Q: The target is necrosis inducing protein (NPP1) from Sordariaceae.

Target sequence: MRRKALPSLLTGFILLTSTIAATNPKFSAEQMRQSLSGDGIDLAAAGAPVWFFGEPQGHFPCYPTFPVNDEGQQTPAGELCDFPDTDCNCREPWISDGKFDPSFPVYFSFRECDSEEVQVAYNLFYEKDGFSPEGIFGHAYDWEYVIVIWKKTAYGENGDSSWSPTRLLLSAHGKLASHNWMDCDMDEETGKPKVYASWAKHAHYAEPMTNKTTLLREMTEDAYRGEDWWYYPREDDLIKADRSTDMGKLIESFDWGQAVGNPAVVHDRLCTDATAEQ

Starting minibinder: MDEEKREKILRMSDKTVERVREFLRERGVDVRNREELADFLLLEYDADEAGDDSEDEAVEARRREYRRNR

Here is the predicted structure of the unmutated complex.
């Protein structure tokens, strides 16, 4: 019966629809042009990954938060954790309307590198970095980021082309790790790539690690990165921030100490050797 | 050669040093004094800064030097 009504055609259409509804966003040349000439929210929303945050041994992650308050003042740094004690102040996941619906700003920027490549950066802010004895290896504040590289992929009869994301660059320990978009673990519900933030230092990884514990990772960098908590980007959380925007200028005006990679800095790195692939 | 970090480790309170030593001991790592603790932590920190998780075997090899029965 389920195969009978429109079994082959409906099944074939569902499979084709499932393939079309699968993971890779596509922008027409017109969509990309409109995004690049506007605020870019549609581009940022389309390319944004899903973030996951681990809860090792029942300890909530330090969630991303606001670098500035409503008065435009720099937020205070969070209290550093004192390994092996995890009882330290940090932004915990929030429930909205009785549901797990955490919200935090995602600062984004973009740059057209050439006629065939666009790069989009996504920046997350944390009040602190590290999990070490007396905080000796940690520091105030943390800026972590993801860069999505879009490429022009196909041409139509009239010279039209489509744009698709092809690579994901993940910030970890002051470096960028490059991943092919199609090789990432994809979230089945959204078709978006999964990015795992490590518990203590928020380094970004393309793979989880929940069954491996090393002594080093428990003291200086928690290697635990699981799917205990999540964040699905929302357009309302996307804030354009680069050297030309009020928010990007404001954020850059503050002293972030050892936390490098605020939105204006990362925007300046787009389309340079620092973000060059392969 | 990170002398600033080394000095921070050497200046940790006796309470913190004992907590860390106890944690290590429970996991089979025996550092005998503050100097060895500093050497161990700096070695582990430098290895973590240099690479990703793909070098876990190298990390475990370094930890074997501080096994309780060494």
């Amino acid at each position: 019966m389920r195969r009978k009504a429109l079994p082959s055609l409906l099944t074939g259409f569902i499979l084709l629809t499932s393939t079309i509804a699968a993971t890779n966003p596509k922008f027409s040349a017109e969509q990309m042009r409109q995004s690049l000439s506007g605020d870019g929210i549609d581009l940022a929303a389309a390319g944004a990954p899903v973030w996951f945050f681990g809860e090792p041994q029942g300890h909530f992650p330090c969630y991303p938060t606001f670098p500035v308050n409503d008065e435009g003042q720099q937020t205070p740094a969070g209290e550093l954790c004192d390994f092996p004690d995890t009882d330290c102040n940090c932004r915990e996941p929030w429930i909205s309307d009785g549901k797990f619906d955490p919200s935090f700003p995602v600062y984004f920027s973009f740059r057209e590198c050439d006629s065939e490549e666009v790069q989009v950066a996504y920046n997350l802010f944390y009040e602190k970095d590290g999990f070490s004895p007396e905080g000796i290896f940690g520091h105030a504040y943390d800026w972590e980021y993801v860069i999505v590289i879009w490429k022009k992929t196909a041409y139509g009869e009239n010279g039209d082309s489509s744009w698709s994301p092809t690579r994901l660059l993940l910030s970890a320990h002051g470096k960028l790790a490059s991943h092919n978009w199609m090789d990432c673990d994809m979230d089945e519900e959204t078709g978006k790539p999964k990015v795992y933030a490590s518990w203590a230092k928020h380094a970004h990884y393309a793979e989880p690690m929940t069954n491996k514990t090393t002594l080093l990772r428990e003291m200086t960098e928690d290697a635990y990165r699981g799917e205990d908590w999540w964040y699905y980007p929302r357009e309302d959380d996307l804030i354009k921030a680069d050297r030309s925007t009020d928010m990007g200028k404001l954020i850059e005006s503050f002293d972030w100490g050892q936390a490098v990679g605020n939105p204006a800095v990362v925007h300046d790195r787009l389309c340079t050797d620092a973000t060059a692939e392969q | 050669m990170d002398e600033e970090k080394r000095e921070k480790i050497l200046r940790m309170s006796d309470k913190t040093v004992e907590r860390v030593r106890e944690f290590l001991r429970e996991r089979g790592v025996d550092v005998r004094n503050r100097e060895e603790l500093a050497d161990f932590l700096l070695l582990e920190y430098d290895a973590d800064e240099a690479g990703d998780d793909s070098e876990d075997e190298a990390v475990e090899a370094r930890r074997r030097e501080y096994r309780r029965n060494r």

A: All structures and binding effects described here come from computational prediction, not from laboratory measurement.

Q: The first step is E44D with D48E, in the binder's third helix. Glu44 rests against the target's Leu216, and Asp48 forms a salt bridge with its Arg217. Is this variant worth synthesizing for tighter binding?

A: No, it is predicted to bind worse, and it has no reliable placement on the target. Both charges are preserved, so side-chain length may matter at one or both positions. The starting design remains the incumbent.

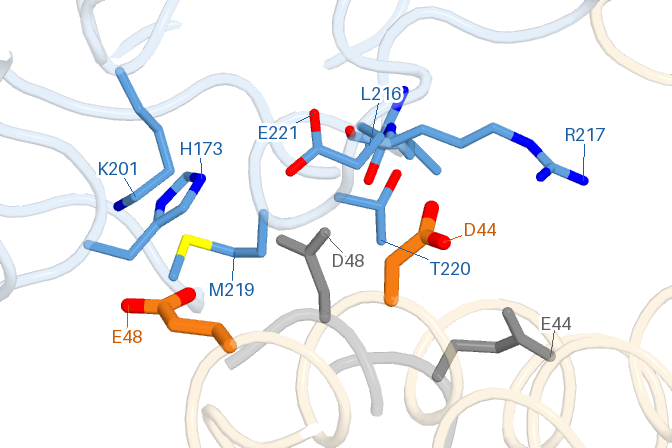
E44D and D48E, with old side chains gray, new ones orange, and target residues, including Leu216 and Arg217, blue. These views use one predicted model apiece and draw its polar contacts as dashes; only those that persist from model to model count as bonds in the text.

Q: The binder's Phe23 touches target Phe83 and Pro84, Leu41 touches target Phe137 and Met219, and Glu44 meets target Leu216. Is binding lower or higher after F23L, L41F and E44N?

A: Lower, by prediction, with no clear binding position. Resizing two hydrophobic side chains may spoil the fit, but the three replacements cannot be judged separately.

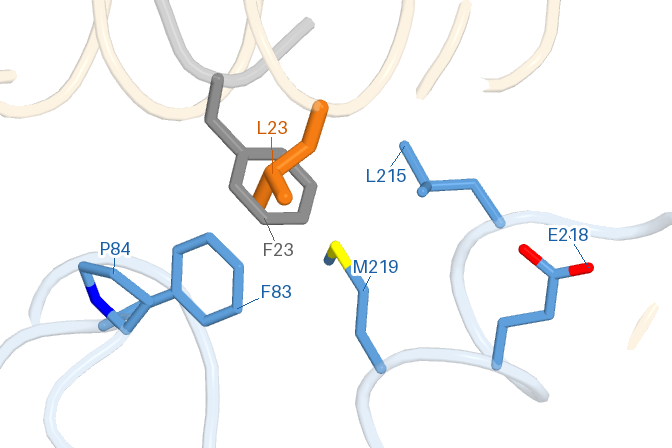
F23L near target Phe83, Pro84 and Met219.

Q: Lys5, in the binder's first helix, shares the target's Phe137 with Leu41. What do K5E and L41I do to the interaction?

A: They are predicted to loosen it. The docking is too uncertain to show whether the reversed charge or the altered branching is responsible.

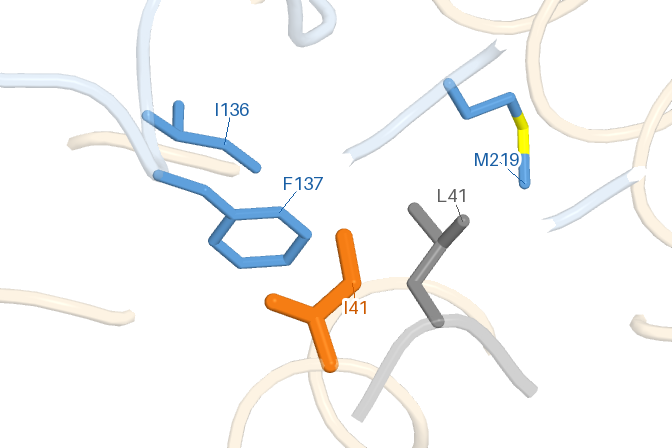
L41I overlaid on the earlier design's pose, beside target Ile136, Phe137 and Met219.

Q: The binder's Ile9 lies against target Ile136 and Phe137, Leu41 meets Phe137 and Met219, and Glu49 grazes target Lys175 and Lys201. In what direction, if any, would I9V, L41Y and E49L move binding?

A: Sharply downward in the prediction, with no dependable pose. Shrinking one neighbor of target Phe137 while enlarging another could disrupt that patch, and the lost negative charge may contribute.

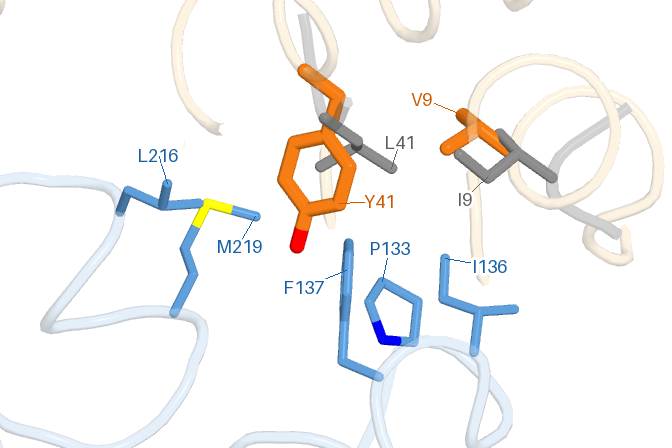
I9V and L41Y with target Ile136, Phe137 and Met219.

Q: The backbone of the binder's Ala50 hydrogen-bonds to target Lys175. Is A50T predicted to be the better binder?

A: No, it is predicted to be comparable. The binder shifts, and Thr50 only brushes Lys175, which suggests that the hydrogen bond is dispensable. The replacement is not kept.

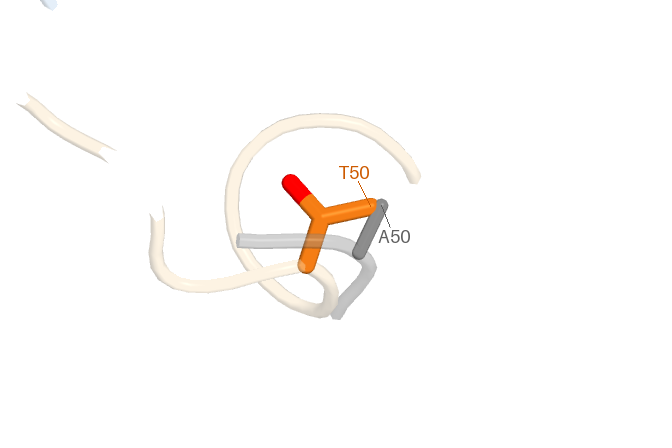
A50T, with no target residue close enough to draw.

Q: Val20, in the binder's second helix, sits on target Pro133, while Glu49 lightly touches target Lys175 and Lys201. Do V20M and E49A help or hurt?

A: They hurt predicted binding and leave the pose unresolved. Methionine may be too long for that spot, or removing an acid near two lysines may cost some attraction.

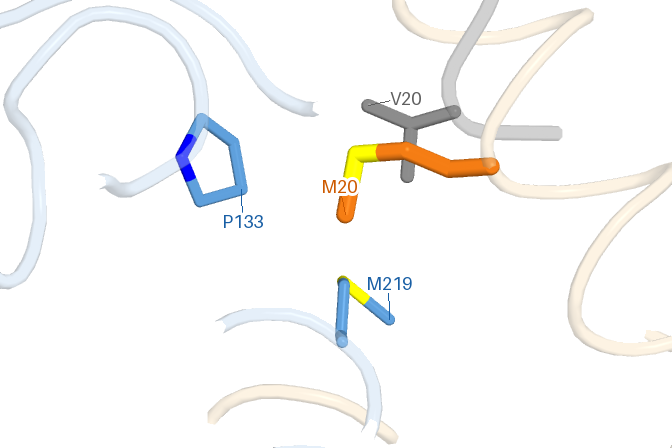
V20M beside target Pro133 and Met219.

Q: Glu57, in the binder's fourth helix, has no consistent contact with the target. Is E57R worth making for tighter binding?

A: Probably not, as predicted binding looks unchanged. Arg57 finds no lasting partner either, which likely explains why the charge reversal is tolerated. The starting design is still the incumbent.

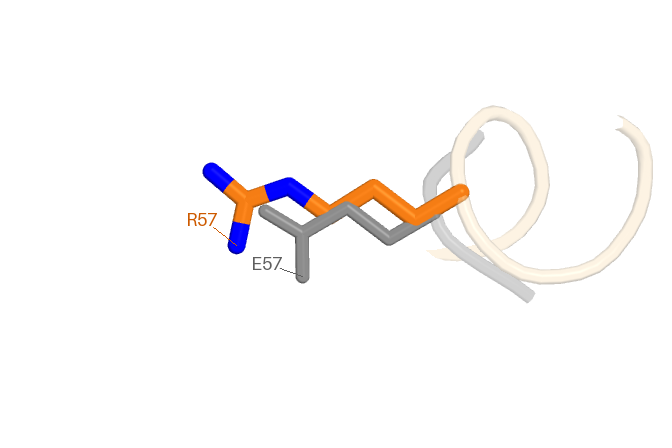
E57R, with the old binder overlaid on the new pose and no target residue near enough to draw.

Q: The next step is E44L alone, where the binder's glutamate lies against target Leu216. Is binding lower or higher?

A: Much higher, as computed, and this becomes the incumbent. Leu44 contacts target Leu215, Leu216 and Met219. The binder also repositions, so that its Leu42 reaches target Phe137 and its Tyr45 hydrogen-bonds to the backbone of target Phe131. Leucine probably suits this hydrophobic patch because it covers the surface without the cost of stripping water from a charge.

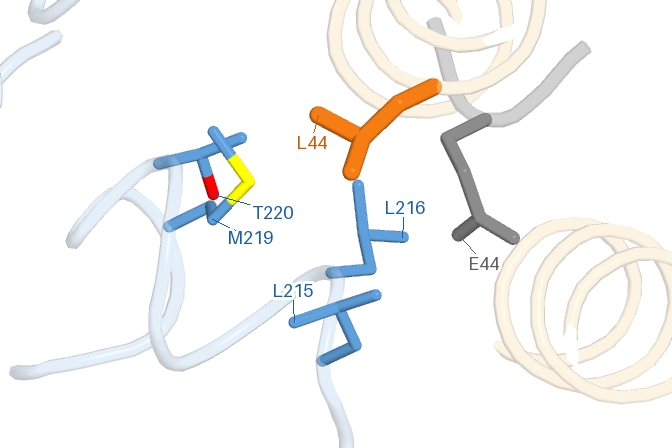
E44L among target Leu215, Leu216, Met219 and Thr220.

Q: The binder's Thr16 touches target Pro133 and hydrogen-bonds to Glu134, and Ala50 now skims target His173. Say what T16S with A50T does to the interaction.

A: The pair tightens the modelled interaction, and both join the incumbent. Ser16 keeps the bond to Glu134 but leaves Pro133, Thr50 still skims His173, and the binder's Arg19 gains a salt bridge to target Asp85. The smaller serine may let the helix settle better, though A50T's neutral result comes from a different pose, so neither replacement earns sole credit.

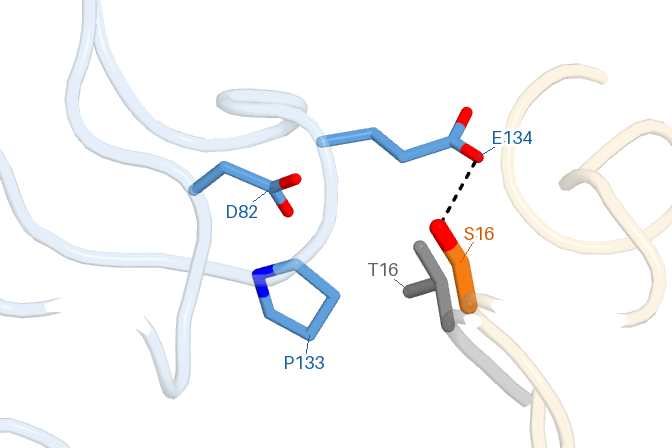
T16S near target Asp82, Pro133 and Glu134.

Q: The binder's loop residue Met12 covers target Pro133, Glu134 and Ile136. Its Leu41 touches target Met219, and its Glu49 pairs with target Lys201. Which way, if any, would M12L, L41R and E49Q move binding?

A: Steeply downward, by prediction, and no trustworthy pose emerges. Placing a charge among hydrophobic residues and giving up a salt bridge are both plausible causes.

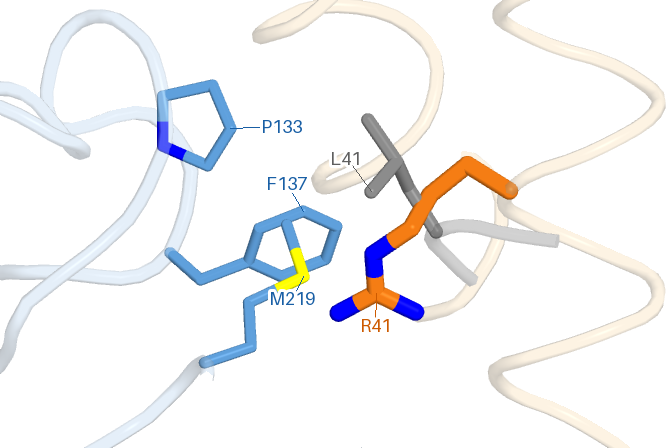
L41R overlaid on the earlier design's pose, with target Pro133, Phe137 and Met219.

Q: Next come L41F and D56R. The binder's Leu41 meets target Met219, while Asp56 hydrogen-bonds to target Thr214, touches Leu216 and forms a salt bridge with Arg217. Is this variant predicted to be better?

A: No, it is predicted to be far worse. Phe41 reaches target Phe83, Pro133 and Met219, but Arg56 keeps only a glancing contact with Leu216. Losing the aspartate's polar bonds and bringing a positive charge near Arg217 may outweigh the added packing, although the bulkier Phe41 could itself be harmful.

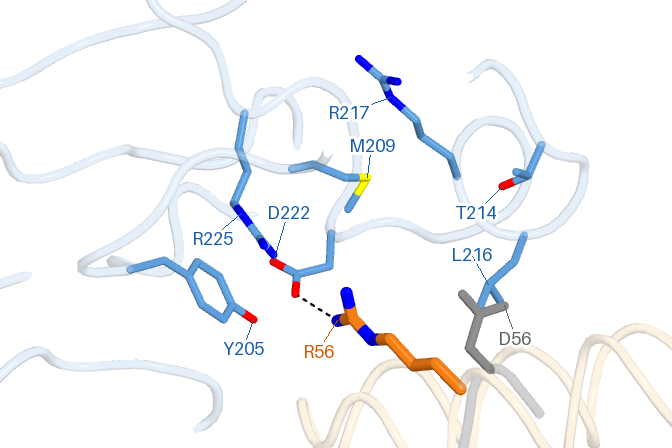
D56R near target Thr214, Leu216 and Arg217.

Q: The binder's Phe23 now contacts target Phe83, Glu218 and Met219, and Leu44 covers its hydrophobic patch. Its Asp48 pairs with target Lys201 and hydrogen-bonds to Thr220, but sits near the like-charged Asp222. Do F23I, L44Y and D48Y help or hurt?

A: They hurt predicted binding badly, with no settled placement. Two tyrosines may crowd the third helix's binding face while sacrificing the salt bridge, and the loss of Phe23's ring may also count.

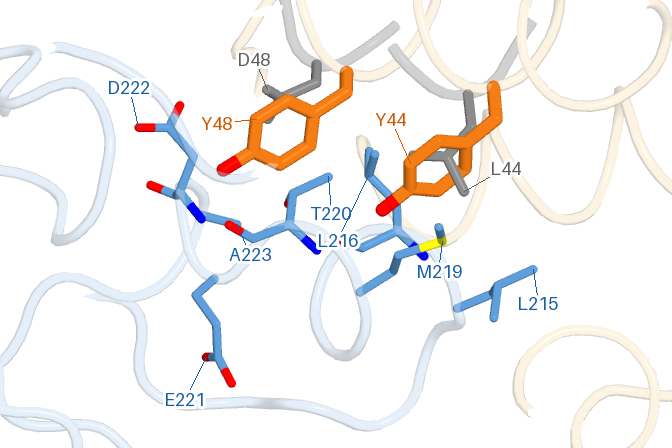
L44Y and D48Y overlaid on the earlier design's pose, with target Leu215, Leu216, Met219 and Asp222.

Q: The binder's Tyr45 bonds to the backbone of target Phe131 and nestles against Ser132, Pro133, Phe137 and Thr220. Is Y45H worth synthesizing for tighter binding?

A: No, it is expected to bind far worse. His45 retains only the Phe137 contact, and the binder's Leu41 loses target Met219. Histidine is probably too short to fill the site and reach the backbone as tyrosine does.

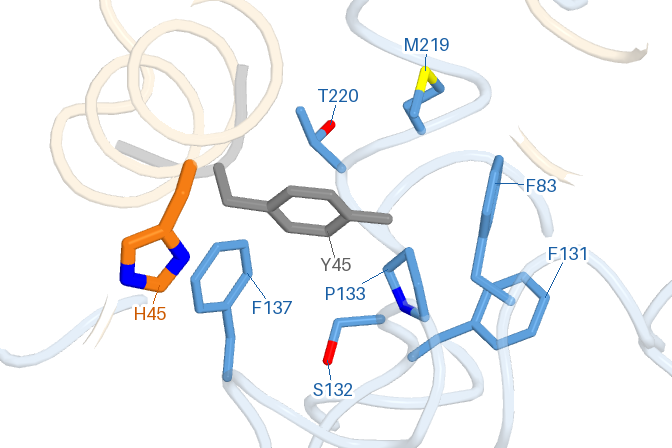
Y45H among target Phe131, Ser132, Pro133 and Phe137.

Q: Arg27, in the binder's second helix, leans on target Leu215 and forms a salt bridge with Glu218. Is binding lower or higher after R27H?

A: Neither, as the prediction is essentially the same. His27 still touches Leu215 and hydrogen-bonds to Glu218, apparently an adequate substitute. The incumbent keeps Arg27.

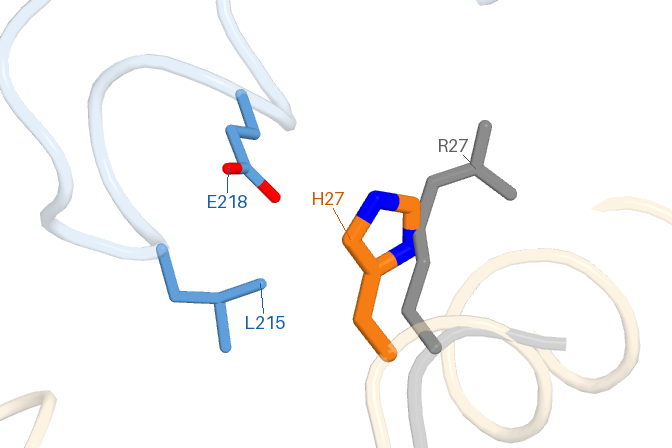
R27H beside target Leu215 and Glu218.

Q: The binder's Lys5 lies on target Ile136 and Phe137, Lys15 has no regular target partner, and Arg27 meets target Leu215 and Glu218. What do K5H, K15E and R27H together do to the interaction?

A: They are predicted to tighten it, and all three are kept. His5 and His27 touch the same residues as their predecessors, without the salt bridge, and Glu15 has no steady partner. Elsewhere, the binder's Phe23, Leu41 and Tyr45 gain packing against target Pro84, Pro133 and Phe131, respectively, while some other contacts lapse. Since R27H alone is neutral, the gain presumably involves K5H, K15E or the combination, but the contacts do not settle why.

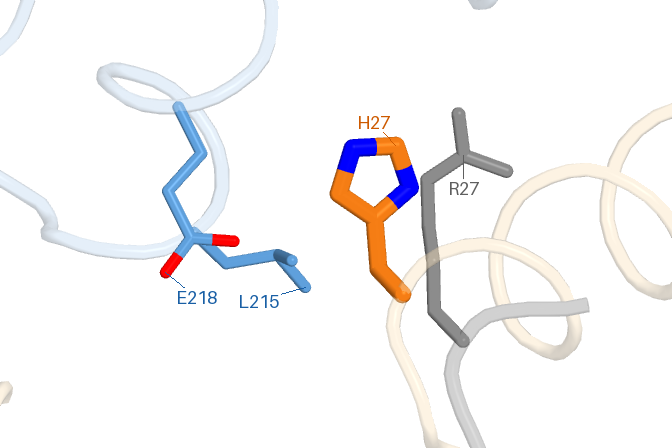
R27H with target Leu215 and Glu218.

Q: Which design is best overall?

A: The incumbent carrying K5H, K15E, T16S, R27H, E44L and A50T, which is predicted to bind far better than the start.

Its sequence: MDEEHREKILRMSDESVERVREFLREHGVDVRNREELADFLLLLYDADETGDDSEDEAVEARRREYRRNR

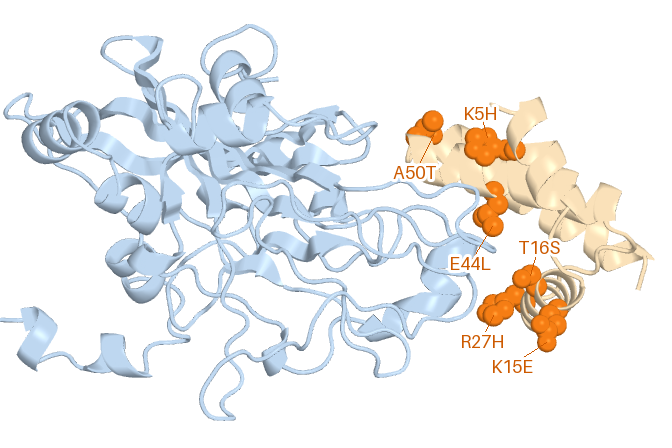
The final complex, with the target pale blue, the binder pale orange, and side chains that differ from the start as orange spheres.

Q: What does this target want from a binder?

A: The predictions favor well-fitted hydrophobic cover of two target patches. At the helical patch around Leu215 and Leu216, binder position 44 does much better with leucine than glutamate, and Phe23 and Phe40 pack alongside it. At the target loop from Phe131 to Phe137, position 45 does much better with tyrosine than histidine, supported by the binder's Ile9, Met12, Val20, Leu41 and Leu42.

Polar partners surround this core in the best model. The binder's Ser13 and Ser16 bond to target Glu134, Arg19 pairs with target Asp82, Glu49 with target Lys201, and Asp48 and Asp56 bond to target Asn211 and Thr214, respectively. Binder position 27 accepts arginine or histidine, and 57 tolerates either charge.

The predictions also suggest avoiding changes to the binder's Leu41 or Phe23 and to its acids at 48, 49 and 56. Every variant altering them fares worse, although each carries other replacements too, so that advice is less certain than the preference for Leu44 and Tyr45.